# Redesigning a minibinder for a Rhizobium helix-turn-helix protein

The target is a helix-turn-helix domain-containing protein from Rhizobium, and the sequence shown may be just one domain of it.

Target sequence: MRDPLYTAVGEAIRRKREARALSQAALAKRVNLSRTSITNIESGTQALPLHNFLAIAEALSAEPAELLPNTREETRRPVKSSNSPWFEELLGKLGSEPGRDS

The starting design is a three-helix minibinder of 75 residues: MSKKIKAEVAIAYVMLDFLREQVKKGRNVEKSLKEIRKDLERVMKKVAKEDGELARKMKEEFKEFFDEVEKRLKR

Backbone model:
Amino acid sequence: MRDPLYTAVGEAIRRKREARALSQAALAKRVNLSRTSITNIESGTQALPLHNFLAIAEALSAEPAELLPNTREETRRPVKSSNSPWFEELLGKLGSEPGRDS
Amino acid sequence: MSKKIKAEVAIAYVMLDFLREQVKKGRNVEKSLKEIRKDLERVMKKVAKEDGELARKMKEEFKEFFDEVEKRLKR
């Protein structure tokens, strides 16, 4: 049985790649992976380390959030743990760090 | 902290939150949970170089997250 995270991420990668008219081979070349790895990643049958996920998002000119599954499928809860106020603080730091405005 | 490190932290948190919901549905998340644990260890080393307090908070929160998910996965 395929992992639900990798299934969802793989589908999002495929959709974004197709929207940009890139072949699997072209994407693989951009991120220094084999075409077979891209095929397996898109189908959710291959593990996807975070550094590969980021490289793929960059190659697709996609924000990483565009490739992540929707975590609010039940209610409109934040993506944070219910017991983890530090995450809200972290997100604020990520969005408001003085080094960049964009 | 660099944009890449910030993105890695945020991505890992979203992935973990998703896995928690999937385990509630009875889904098997062992493969992705294992990979995210490895990635978070690497990321937290990078965060610790720039902000030790944040790295400590992340380690505590992620540990709690992993413990919760793994407990439910074994059911």

The site is largely nonpolar. The binder's first helix lies along target P4, L5, L50, F53, L54 and L68, its second meets target D3, Y6 and A47, and its third reaches target W86 and L90.

All structures and binding effects here are computed, not measured. Each mutant is built from and compared with the reference, meaning the best design so far. Mutations are always in the binder, and target residues are labelled as such.

## D17S+D39Y

Q: Would swapping the reference for D17S+D39Y improve predicted binding?

A: No, it is a large setback. In the reference, D17 only grazes target T71, while D39 on helix 2 rests against target P49 and L50 and hydrogen-bonds to the latter's backbone. The mutant has no reliable bound arrangement. Replacing that small hydrogen-bond acceptor with a bulky ring is the likelier cause, though the mutations are not separated.

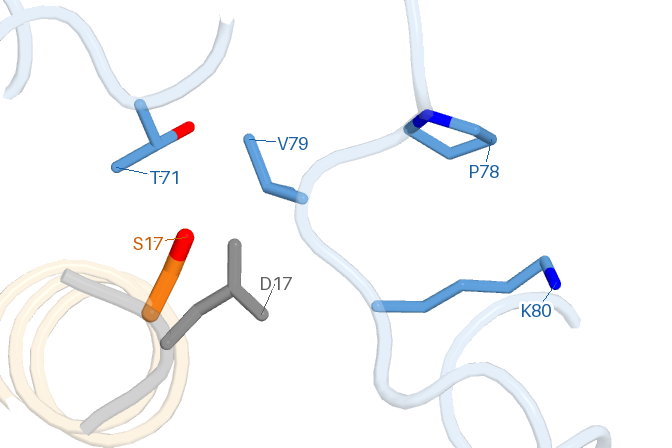
D17S near target T71, P78, V79 and K80, with the mutant laid onto the earlier pose, the old side chain gray, the new one orange and target residues blue. Only one of the repeated predictions is pictured each time, with dashes for its possible hydrogen bonds; the text goes by what most predictions agree on, which may be fewer bonds.

## M1E+R27Q

Q: Does M1E+R27Q improve computed binding?

A: No, it is roughly neutral. Both positions are in binder loops. E1 gives up methionine's faint touch on target L90 and L94, and Q27 leans more fully on target P4 than arginine does. These peripheral contacts seem to count for little.

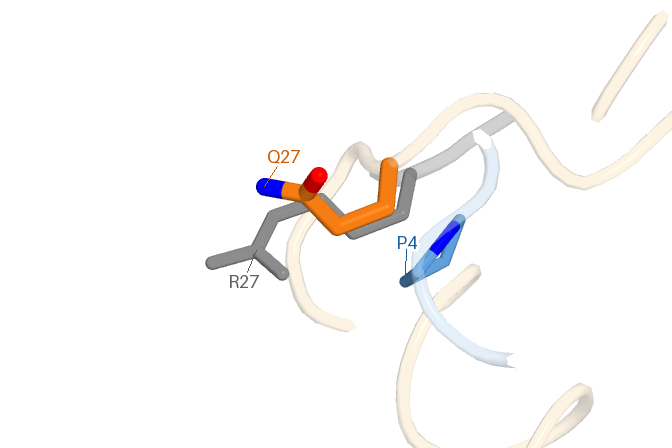
R27Q beside target P4.

## V14I+R20Q

Q: With V14I+R20Q, is the binder expected to hold the target more firmly?

A: No, about as firmly as before. On helix 1, isoleucine meets target L68 as valine does, a conservative exchange between branched nonpolar residues. Q20 loses only a fleeting contact with target R77.

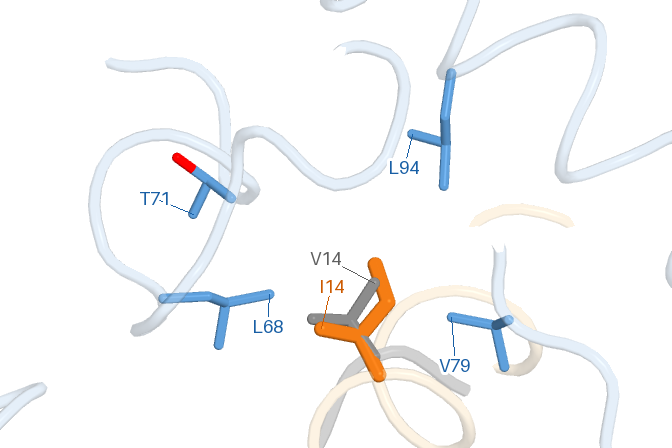
V14I among target L68, T71, V79 and L94.

## R20S+E21Y

Q: Is R20S+E21Y a help, a hindrance or neither for predicted binding?

A: Neither, really. S20 drops the light contact with target R77, and Y21 brushes target T75 where glutamate has no lasting partner. This part of helix 1 appears marginal to the interface.

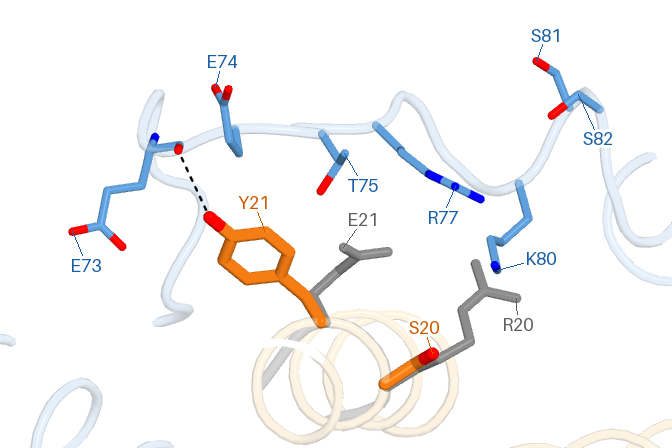
R20S and E21Y near target E74, T75 and R77.

## E61S+E64S

Q: What does E61S+E64S do to the modelled interaction?

A: Nothing notable; it holds. On helix 3, S61 stays against target W86 but loses glutamate's hydrogen bond to it, suggesting that this bond is dispensable. Position 64 is off the interface with either residue.

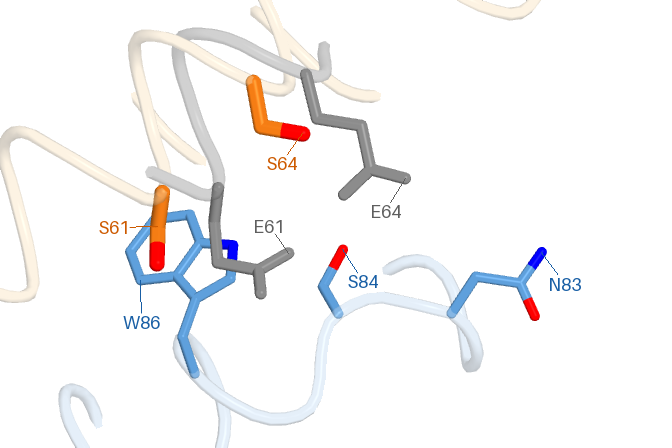
E61S and E64S with target N83, S84 and W86.

## K6L+Y13R

Q: Would K6L+Y13R be a predicted step up from the reference?

A: No, it is a lateral change. On helix 1, L6 adds target L90 and K93 to lysine's contact with target L94. R13 keeps target F87 but loses tyrosine's contact with target W86. The gain and loss may cancel, or both may be minor.

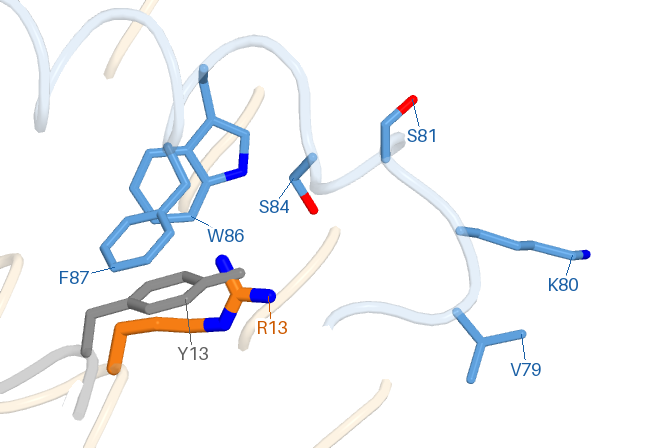
Y13R near target S84, W86 and F87.

## I11W+V14E

Q: Does I11W+V14E strengthen predicted binding?

A: No, it makes it far worse. In the reference, I11 nestles among target L50, F53, L54, P64 and L68, and V14 adjoins that last leucine. The mutant yields no trustworthy complex. Tryptophan may overfill this nonpolar patch, and glutamate brings a charge that is costly to bury; either could be responsible.

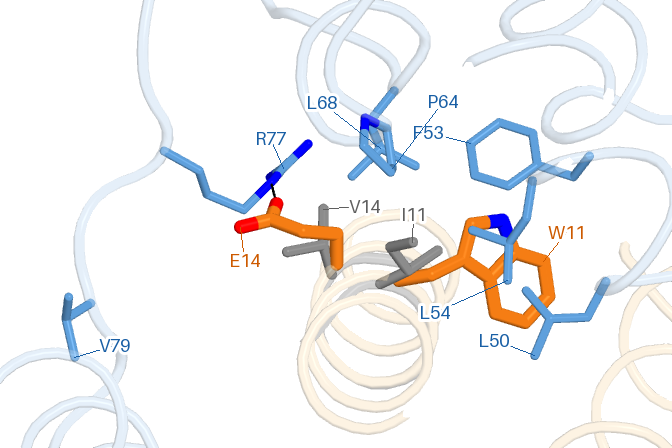
I11W and V14E against target L50, F53, L54, P64 and L68.

## K31R+F65L

Q: Should K31R+F65L give a firmer hold in the model?

A: Yes, a firmer one, and this mutant becomes the reference. On helix 2, K31 lies against target D3 and Y6. Arginine keeps the former and hydrogen-bonds to the backbone of target T45, a job that suits its long reach and guanidinium group. Position 65 has no stable target contact either way, but the binder repositions, so F65L could contribute indirectly.

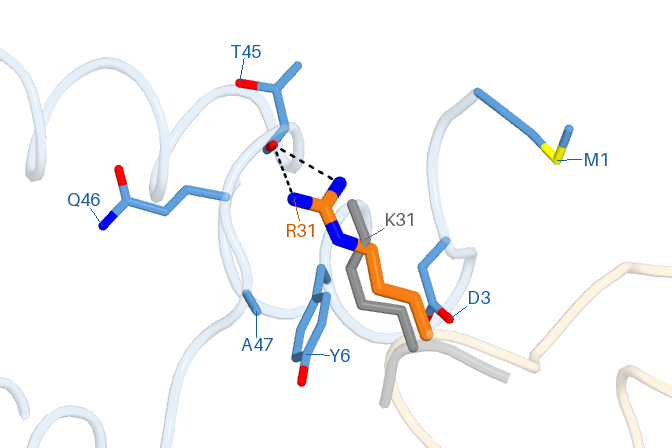
K31R with target D3, Y6, T45 and A47.

## S32R+E61N

Q: What is the computed verdict on S32R+E61N: help, hindrance or neither?

A: A hindrance. S32 on helix 2 hydrogen-bonds to target D3 and sits against target L5 and Y6. Arginine forms a salt bridge with that aspartate instead, but as the binder moves, it loses target L5, as does binder L19. N61 trades glancing contacts with target N83 and S84 for backbone hydrogen bonds to target L94 and S96. The new bonds may not repay the loss of serine's close fit.

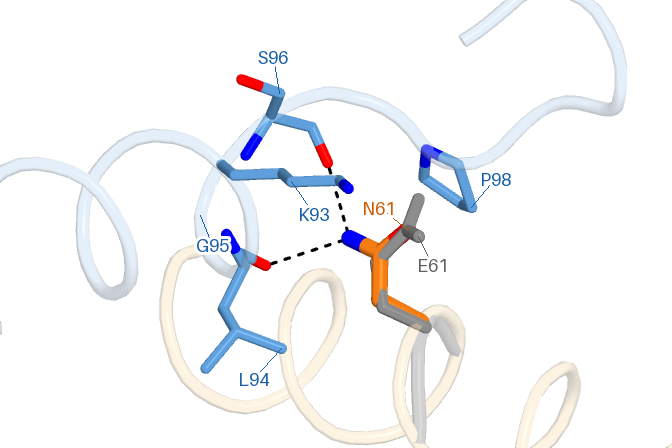
E61N near target L94, G95 and S96, with the old binder laid onto the new pose.

## D17Y+E35Q

Q: How does D17Y+E35Q affect the predicted interaction?

A: It tightens it, and both mutations are carried forward. The binder resettles, with Q35 on helix 2 meeting target P49 where glutamate meets target Y6. Y17 skims target E74, R77 and P78 rather than target T71. An uncharged amide may suit the proline's nonpolar surface, but neither mutation can take sole credit.

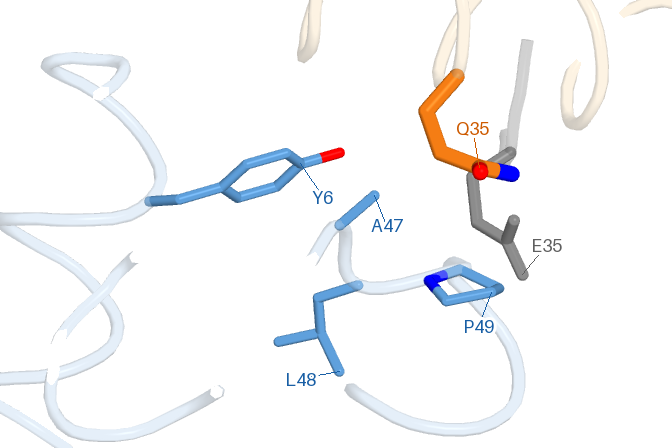
E35Q among target Y6, A47, L48 and P49.

## V14L+D39E

Q: Would replacing the reference with V14L+D39E improve computed binding?

A: No, it is a setback. L14 extends beyond target L68 to target F87 and L91. E39 stays beside target P49 and L50 but loses the backbone hydrogen bond. Its extra methylene probably misplaces the carboxylate, which fits the poor showing of the D39Y mutant, although leucine could share the blame.

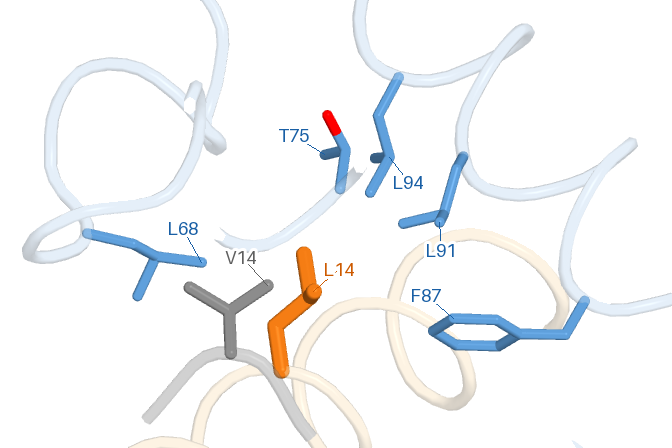
V14L with target L68, F87 and L91.

## E8W+F18N

Q: Is E8W+F18N predicted to improve binding?

A: No, it makes binding worse. On helix 1, W8 adds target H51 to glutamate's contacts with target L50 and L54. F18 covers target P4, L5 and P69, whereas polar N18 retains only the last. The binder also shifts, and its I11 loses target L68. Reduced nonpolar cover, tryptophan's bulk or both could be at fault.

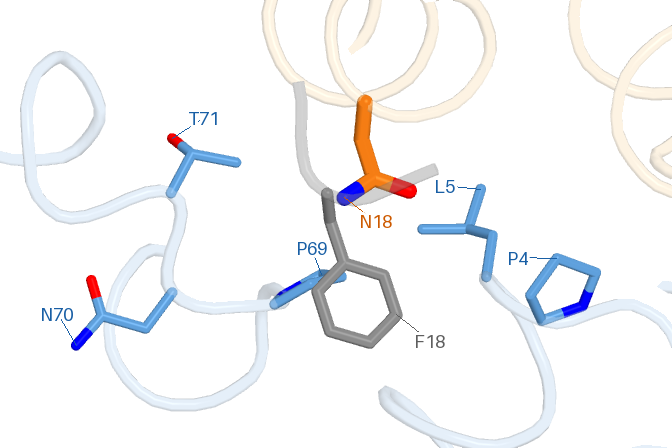
F18N near target P4, L5 and P69.

## V9I+Y13K

Q: Would the modelled binder hold on more firmly with V9I+Y13K?

A: Yes, more firmly, so this is the new reference. On helix 1, I9 loses valine's contact with target F87, and K13 takes up that ring in place of tyrosine's contact with target L91. In the adjusted pose, binder Q35 reaches target A47 and binder M58 reaches target L90. Lysine's aliphatic stem can lie against a ring, but the benefit may come from the overall repositioning.

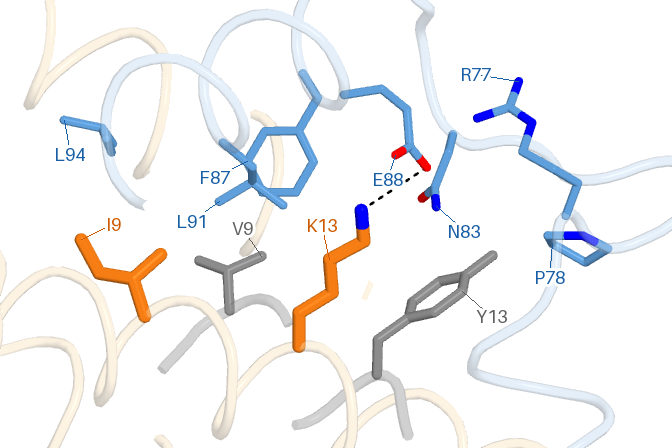
V9I and Y13K near target F87, L91 and L94.

## M15L+I36L

Q: In the predictions, does M15L+I36L help, hinder or do neither?

A: It hinders. M15 on helix 1 spans target L5, L50 and L68, but leucine misses target L50, as binder I11 now does too. L36 on helix 2 picks up that residue in place of isoleucine's slight touch on target L5. Flexible, unbranched methionine may fit this space better, though the pair is only tested together.

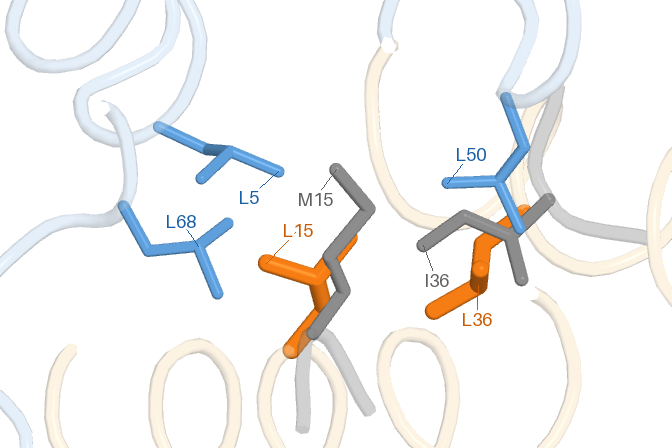
M15L and I36L with target L5, L50 and L68.

## E8W+L54M

Q: What is E8W+L54M expected to do to the interaction?

A: It loosens it. W8 touches target L50, H51 and L54 but lacks the hydrogen bond that E8 now makes to the backbone of target H51. The binder's own position 54, on helix 3, only skims the target with either residue. Both E8W mutants fare worse, which casts suspicion on tryptophan here.

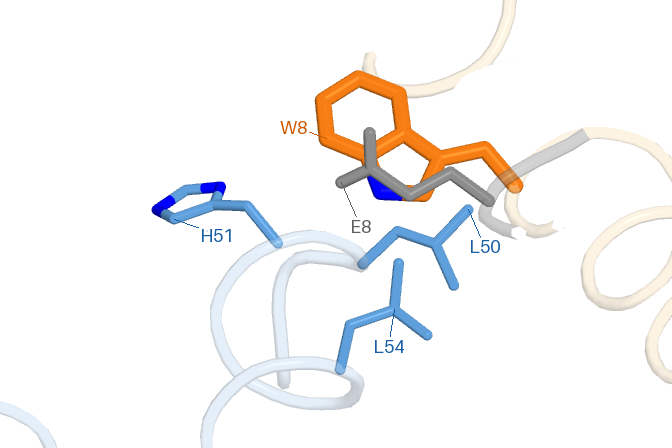
E8W against target L50, H51 and L54.

## M1F+F18Y

Q: Would moving to M1F+F18Y improve predicted binding?

A: No, it is a step back. F1 loses methionine's faint contact with target L94. Y18 keeps target L5 and P69 but exchanges target P4 for target N70. The added hydroxyl may sit poorly on this nonpolar surface, though an effect of M1F cannot be excluded.

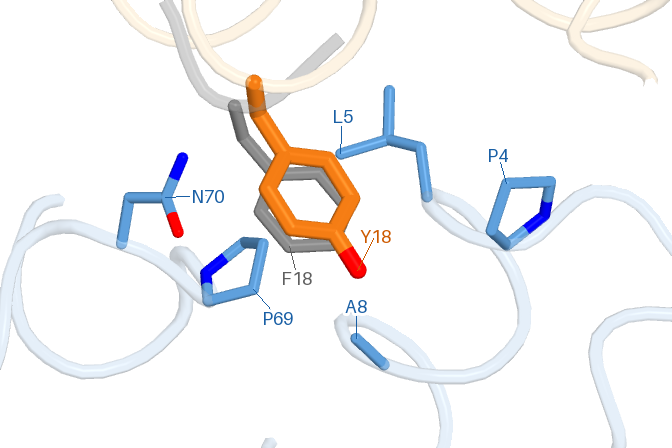
F18Y among target P4, L5, P69 and N70.

## K4R+K71R

Q: Does K4R+K71R improve modelled binding?

A: No, it is about neutral. R4 on helix 1 settles against target L54, which lysine only grazes, while binder position 71 stays clear of the target. Both mutations preserve charge, and the added contact brings no evident benefit.

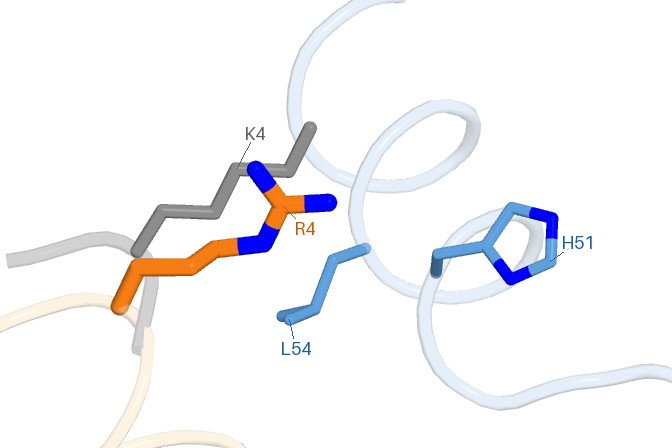
K4R beside target H51 and L54.

## Y17L+K24A

Q: Is a firmer grip predicted for Y17L+K24A?

A: No, it is about as firm as before. Neither helix 1 position keeps a consistent target contact, before or after. The tyrosine introduced earlier therefore seems unnecessary in this reference.

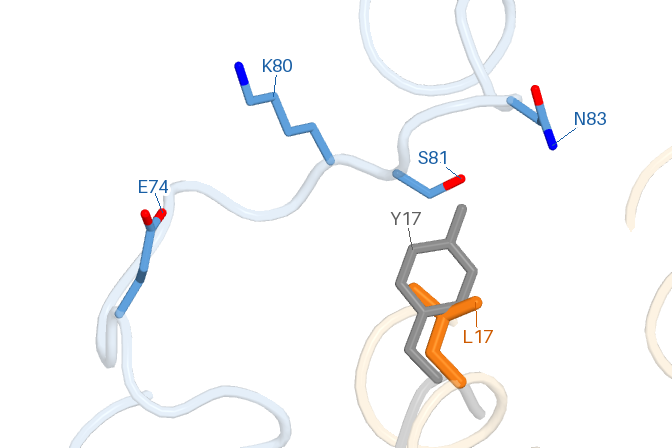
Y17L near target E74, K80, S81 and N83.

## F18V+R31L

Q: Is F18V+R31L a computed help, a hindrance or neither?

A: Neither. V18 keeps target L5 and P69 while losing target P4. L31 keeps target D3, Y6 and A47 without arginine's hydrogen bond to target T45. Unless the mutations offset each other, neither lost contact is essential, and position 18 may need nonpolar character more than a ring.

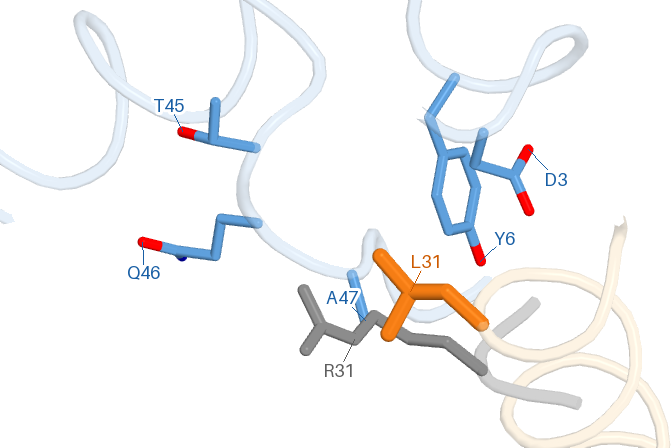
R31L with target D3, Y6, T45 and A47.

## The final design

The best design carries V9I+Y13K+D17Y+K31R+E35Q+F65L. It is predicted to bind far better than the start, with a confidently modelled interface.

Final sequence: MSKKIKAEIAIAKVMLYFLREQVKKGRNVERSLKQIRKDLERVMKKVAKEDGELARKMKEEFKELFDEVEKRLKR

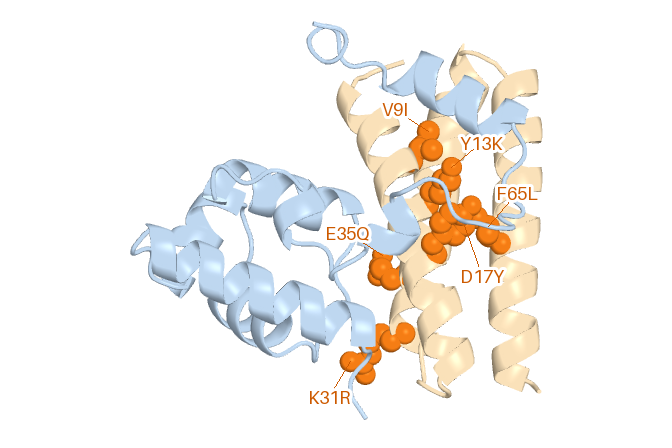
The final complex, with the target pale blue, the binder pale orange and side chains that differ from the start as orange spheres.

## What this target wants from a binder

The predictions favor a nonpolar face on binder helix 1. I11 fills the patch around target L50, F53, L54, P64 and L68, valine or isoleucine at 14 meets target L68, and M15 spans target L5, L50 and L68. Position 18 suits phenylalanine, or apparently valine, against target L5 and P69.

Around that core, they favor well-placed polar groups: binder E8 at the backbone of target H51, small S32 at target D3, and short D39 at the backbone of target L50. The improved designs also bring in R31 near target D3 and Y6, Q35 along target A47 to P49, and K13 against target F87, although leucine appears tolerated at 31.

The predictions argue against tryptophan at binder positions 8 or 11, glutamate or leucine at 14, leucine at 15, polar groups at 18, and longer side chains at 32 or 39. Because mutations come in pairs, each warning is an inference. Extra contacts alone are a poor guide, as several mutants gain them while predicted binding stalls or weakens.